Mutational series of a nanobody designed against a HicA family toxin

The target is a bacterial addiction module toxin of the HicA family, with the sequence: MTRLRLVTYRELRKVAESCGFEWKRRQGSHNSFKNPEGRIIVIPDHGAQVIVRPLLRKILRDMGISVDEYHKILEKL

The starting nanobody (VHH), numbered sequentially along its chain, is: QLQLVESGGGLVQAGGSMRLSCAASRNLKTYRVGWHRQAPGKQRELVAKITLVSEYYADSVKGRFTISRDNTKNTVYLQMNSLKVEDTAVYYCAARAFATIEEYWGQGTQVTVSS

Folding the sequences together gives this model.
């Protein structure tokens, strides 16, 4: 049984970078990242506060990775 | 636009080895890259895939084929050992970035395994 691990902005940024997303700009707490194909994702930075589960699921979907891929990437951070 | 060019195919005796190369027009580190093959009269099938975090092999090739990547050369390889006649096919390289449905394909390279 696979449970979605909740993480902060810091960890999720590293996952996004592993998938080819590069940081582009910040507006308030919202950090925009772009990949080589032009896809944009936004990750909020609230410090030590984990990204809530519904938002984390949306961001993973937008990155185009499965929960299993996400967990494997986290294990290699 | 990503361009892929396969090379290294040809004729080889059963039991032999061959290495295929997939040269890319840019770095493939953050792409899911796969080798596919299509034998005459059969559907194209995934043979091996490499991602940042994992490798996959079809059951028919496990232990005999190895996928690898050299990011300094923008190239993905398929090392094929212990070749069998049933490995005869056109082999294609395909790549897809994360967060896209678009897949880039090479033109294919023929591998023929003779008994």

All structures described here, and every gain, loss or lack of change in binding, are computed rather than measured.

The first step, T30G in CDR1, is predicted to strengthen binding. The threonine rests against target C19 and G20, where a helix gives way to a loop, while glycine only grazes them. Elsewhere, binder R26 gains a salt bridge to target E37, and binder Y31 and L52 reach target P36 and I73, respectively. Binder A99 loses its contact with target F21 and its backbone hydrogen bond to M63. Removing the side chain may let CDR1 settle more favorably. This variant becomes the parent, the design on which further mutations are made.

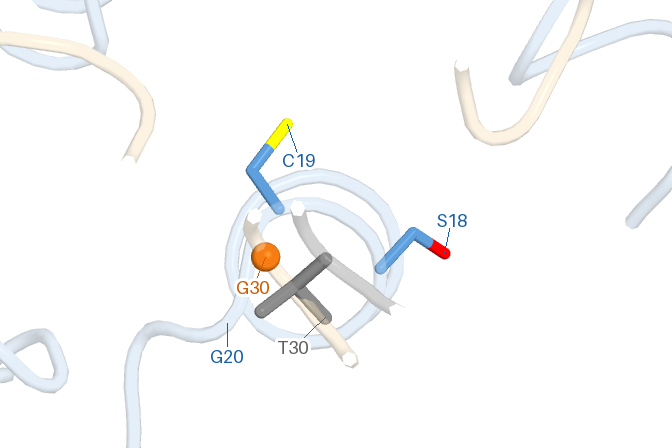
T30G beside target S18, C19 and G20, with the old side chain in gray, the new residue in orange and target residues in blue. Dashes in these pictures mark polar contacts in a single prediction; the text goes by what most predictions agree on, which may be fewer bonds.

Combining Y31F in CDR1 with V53E in CDR2 reduces predicted binding. In the parent, Y31 lies against target P36 and hydrogen-bonds to E37, while V53 contacts the target's helical K72 and I73. The variant cannot be placed reliably on the target. Losing the tyrosine hydroxyl or bringing a charge next to I73 could be responsible, and neither mutation is kept.

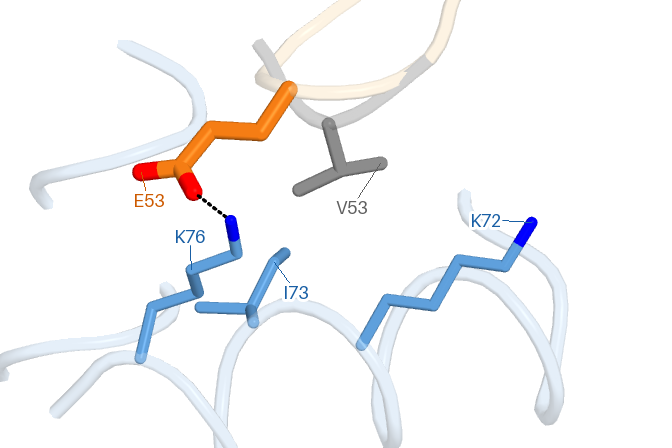
V53E with target K72, I73 and K76.

L52V in CDR2 and A99G in CDR3 together are predicted to strengthen binding greatly. The shorter valine keeps the leucine's contact with target S18 but gives up I73. Binder A99 leans on target R39 and M63, whereas G99 hydrogen-bonds through its backbone to R39 and to the M63 backbone. Removing the methyl group plausibly lets the main chain approach more closely, although this step does not separate the two mutations. Both are carried forward.

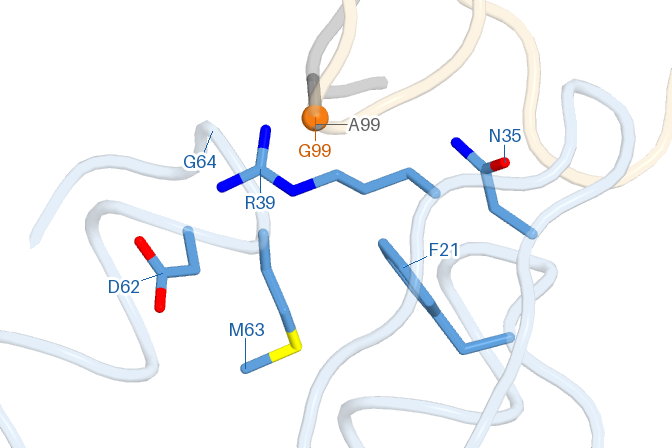
A99G among target F21, N35, R39 and D62 to G64.

With A97M in CDR3, predicted binding is sharply reduced. The alanine only brushes target N35 and E37, and the methionine variant yields no dependable model of the complex. The light contact apparently does not signal room for a long side chain. The parent keeps A97.

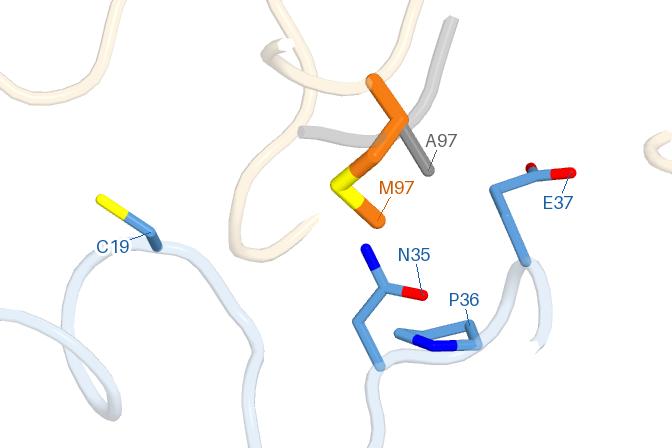
A97M near target C19, N35, P36 and E37.

G30V is predicted to weaken binding substantially. Valine makes fuller contact with target C19 and G20, but binder Y31 loses target P36 and binder V52 loses target S18. Threonine and valine are both beta-branched and both fare worse than glycine, suggesting that such bulk here holds nearby binder residues away from the target. G30 stays.

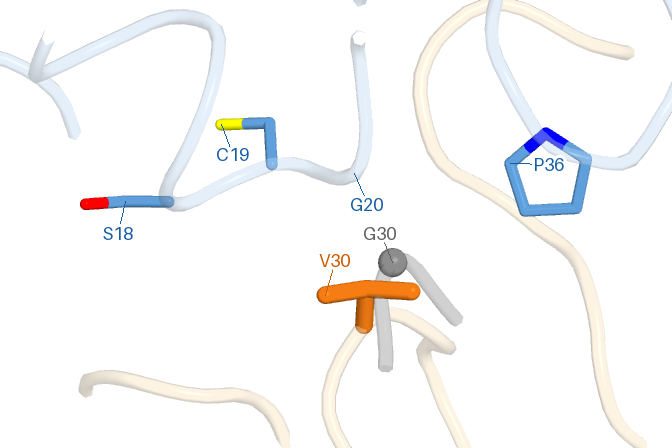
G30V with target S18, C19, G20 and P36.

The next step, Y31R, causes a large drop in predicted binding. Arginine could in principle pair with target E37, but no reliable bound arrangement emerges. The tyrosine probably suits this loop because it offers both a flat ring for target P36 and a hydrogen bond for E37. It is retained.

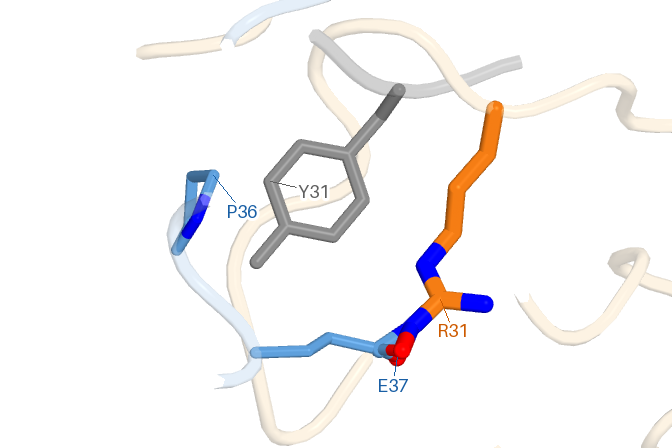
Y31R beside target P36 and E37.

When R26N in CDR1 is paired with T100H in CDR3, predicted binding is greatly reduced. The neutral, shorter asparagine loses the salt bridge to target E37 and finds no lasting replacement. Histidine keeps the threonine's contact with E37 and adds target R39, while binder Y31 and A97 also settle against E37. The lost charge pair may outweigh these additions, but either mutation could contribute. The parent is unchanged.

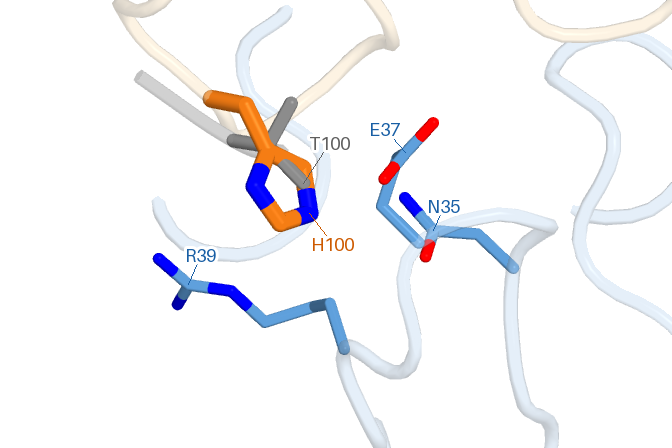
T100H with target N35, E37 and R39.

R26K with G99Q is predicted to weaken binding severely, and the variant's position on the target is uncertain. Lysine keeps the positive charge but may not reproduce the arginine's salt bridge to target E37. Glutamine adds bulk where the binder backbone bonds to target R39 and M63. Crowding there is a plausible cause, though the effects are not separated, and both mutations are dropped.

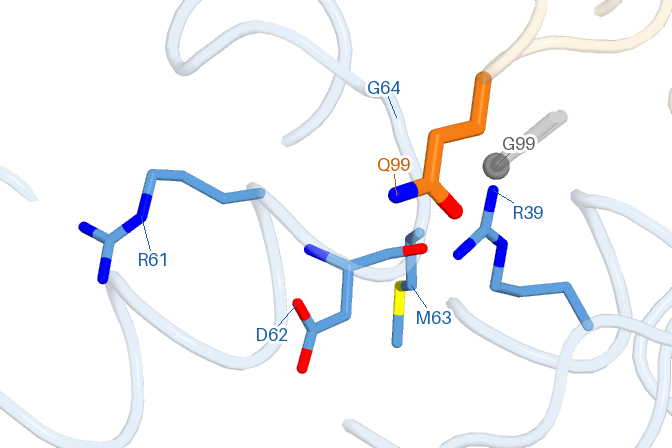
G99Q near target R39 and R61 to G64.

R32L in CDR1 leaves predicted binding essentially unchanged. The arginine forms a salt bridge with target E69 and a hydrogen bond to the G64 backbone, whereas leucine has no persistent contact. However, target E69 gains hydrogen bonds from binder T51 and the backbones of V52 and V53, so CDR2 appears to compensate. The parent retains R32.

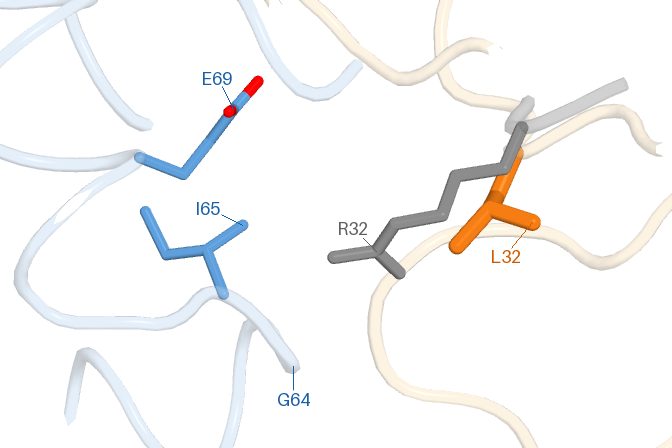
R32L with target G64, I65 and E69.

After F98Y in CDR3, predicted binding is improved. Like phenylalanine, tyrosine lies against target C19 and I65 and makes a backbone hydrogen bond to N35. It also reaches the target's helical E69 and hydrogen-bonds to it. The hydroxyl seems to add a polar anchor without disturbing the ring's nonpolar contacts. This variant becomes the parent.

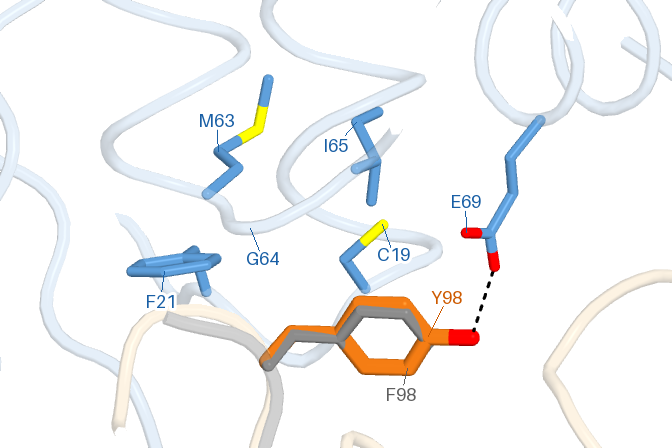
F98Y among target C19, F21, M63, G64, I65 and E69.

The reversion G99A is predicted to weaken binding greatly. Alanine keeps the backbone hydrogen bond with target M63 and rests against that residue, but the hydrogen bond to target R39 disappears. This step isolates position 99 and suggests that even a methyl group disrupts the close fit of the main chain. G99 is kept.

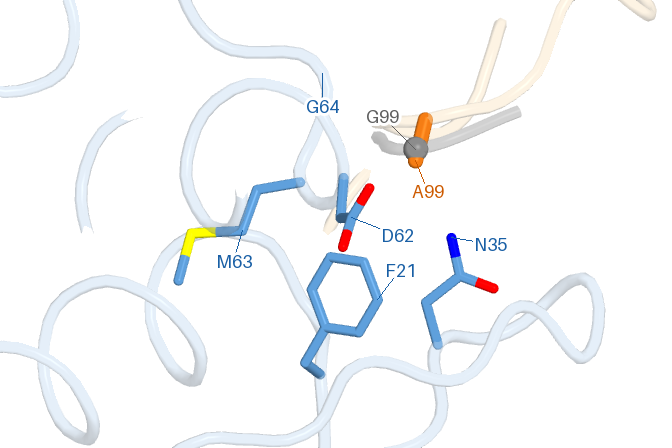
G99A with target F21, N35 and D62 to G64.

T100H on its own reduces predicted binding. Threonine contacts target E37, and histidine keeps that contact while adding one with R39 and a hydrogen bond to N35. Binder A97 also meets E37 more fully. These contacts do not explain the decrease, and T100 remains.

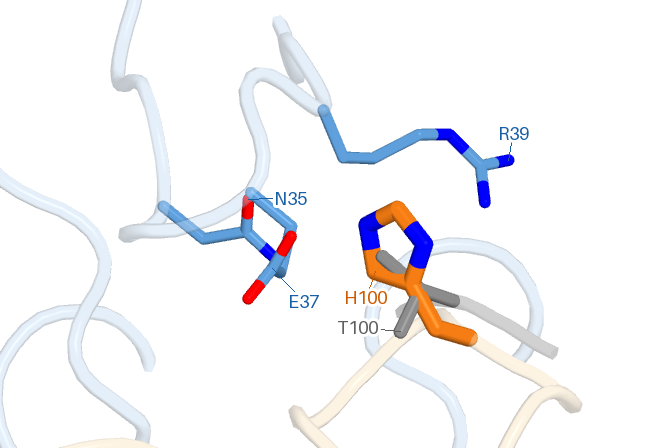
T100H beside target N35, E37 and R39.

Making Y98V and T100H together lowers predicted binding by a wide margin. Valine only skims target C19, N35 and M63 to I65, and lacks the tyrosine's hydrogen bonds to N35 and E69. Binder G99 also loses its backbone bond to target M63. Histidine again bonds to target N35, and both it and binder A97 contact E37. The decrease exceeds that of T100H alone, which suggests that the aromatic ring helps seat CDR3. Neither mutation is adopted.

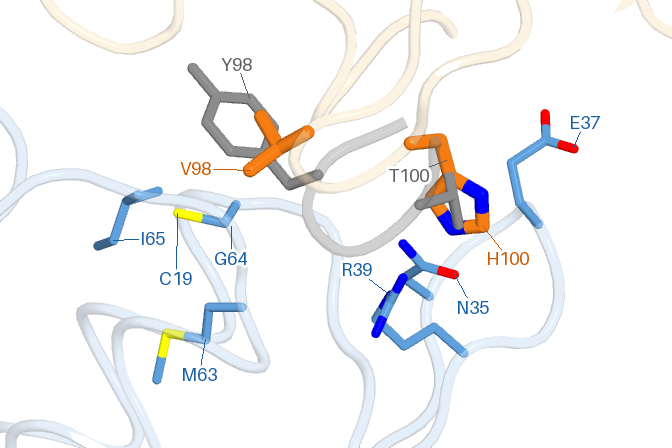
Y98V and T100H with target C19, N35, E37, R39 and M63 to I65.

T100Q has little or no effect on predicted binding. Glutamine lies against target E37 as threonine does, so a longer, flexible polar side chain seems tolerated, and length alone is unlikely to explain the histidine result. The parent keeps T100.

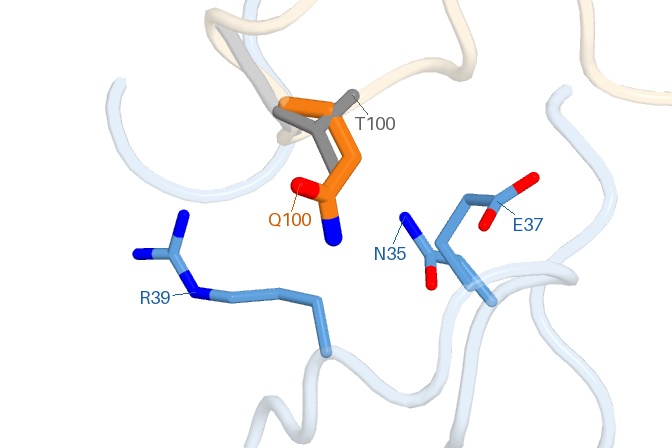
T100Q near target N35, E37 and R39.

A97S is predicted to weaken binding. In place of the alanine's glancing contacts with target N35 and E37, serine hydrogen-bonds to N35, and binder R26 gains a bond to the target P36 backbone. The contacts alone do not account for the loss, though stripping water from the hydroxyl may cost more than the bonds return. A97 stays.

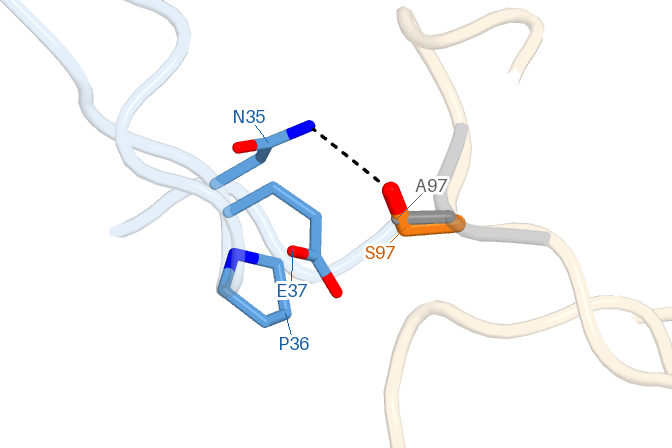
A97S with target N35, P36 and E37.

With V53S and G99L, predicted binding is strongly reduced, and no trustworthy complex is obtained. Serine offers less nonpolar surface to target K72 and I73, while leucine adds bulk where glycine bonds to target R39 and M63. The result agrees with G99A, although the share due to V53S is unknown. Both are discarded.

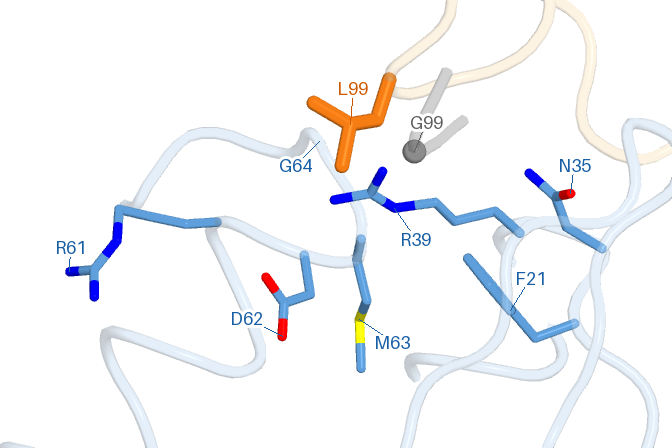
G99L among target F21, N35, R39 and R61 to G64.

The best design carries T30G, L52V, F98Y and A99G, has a confidently modelled interface, and is predicted to bind much more strongly than the starting nanobody: QLQLVESGGGLVQAGGSMRLSCAASRNLKGYRVGWHRQAPGKQRELVAKITVVSEYYADSVKGRFTISRDNTKNTVYLQMNSLKVEDTAVYYCAARAYGTIEEYWGQGTQVTVSS

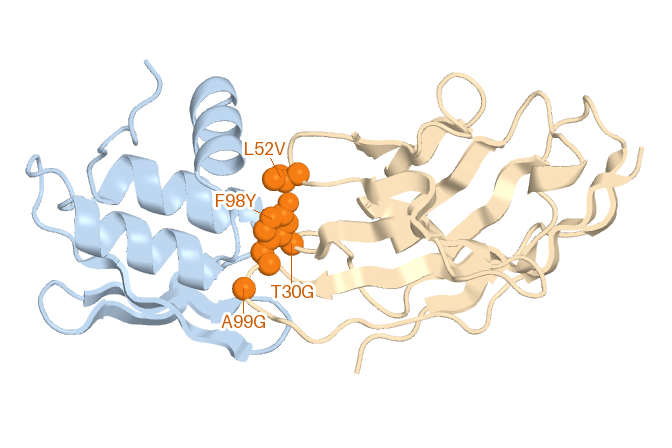
The final complex, with the target in pale blue, the binder in pale orange and side chains that differ from the start as orange spheres.

Against this target, the predictions favor a CDR3 with tyrosine at 98, whose ring covers target C19 and I65 and whose hydroxyl can reach E69, followed by glycine at 99 for backbone hydrogen bonds to target R39 and M63. In CDR1 they favor glycine at 30 and tyrosine at 31, facing target P36 and E37. Binder R26, T100 and Y104 also surround E37, and the nonpolar V52 and V53 meet the target's helical S18, K72 and I73, although positions 26, 52, 53 and 104 are not tested singly. Leucine at 32 and glutamine at 100 are tolerated. The predictions disfavor beta-branched residues at 30, arginine at 31, methionine or serine at 97, loss of the ring at 98, even a small side chain at 99 and histidine at 100, including cases where the substitution adds contacts.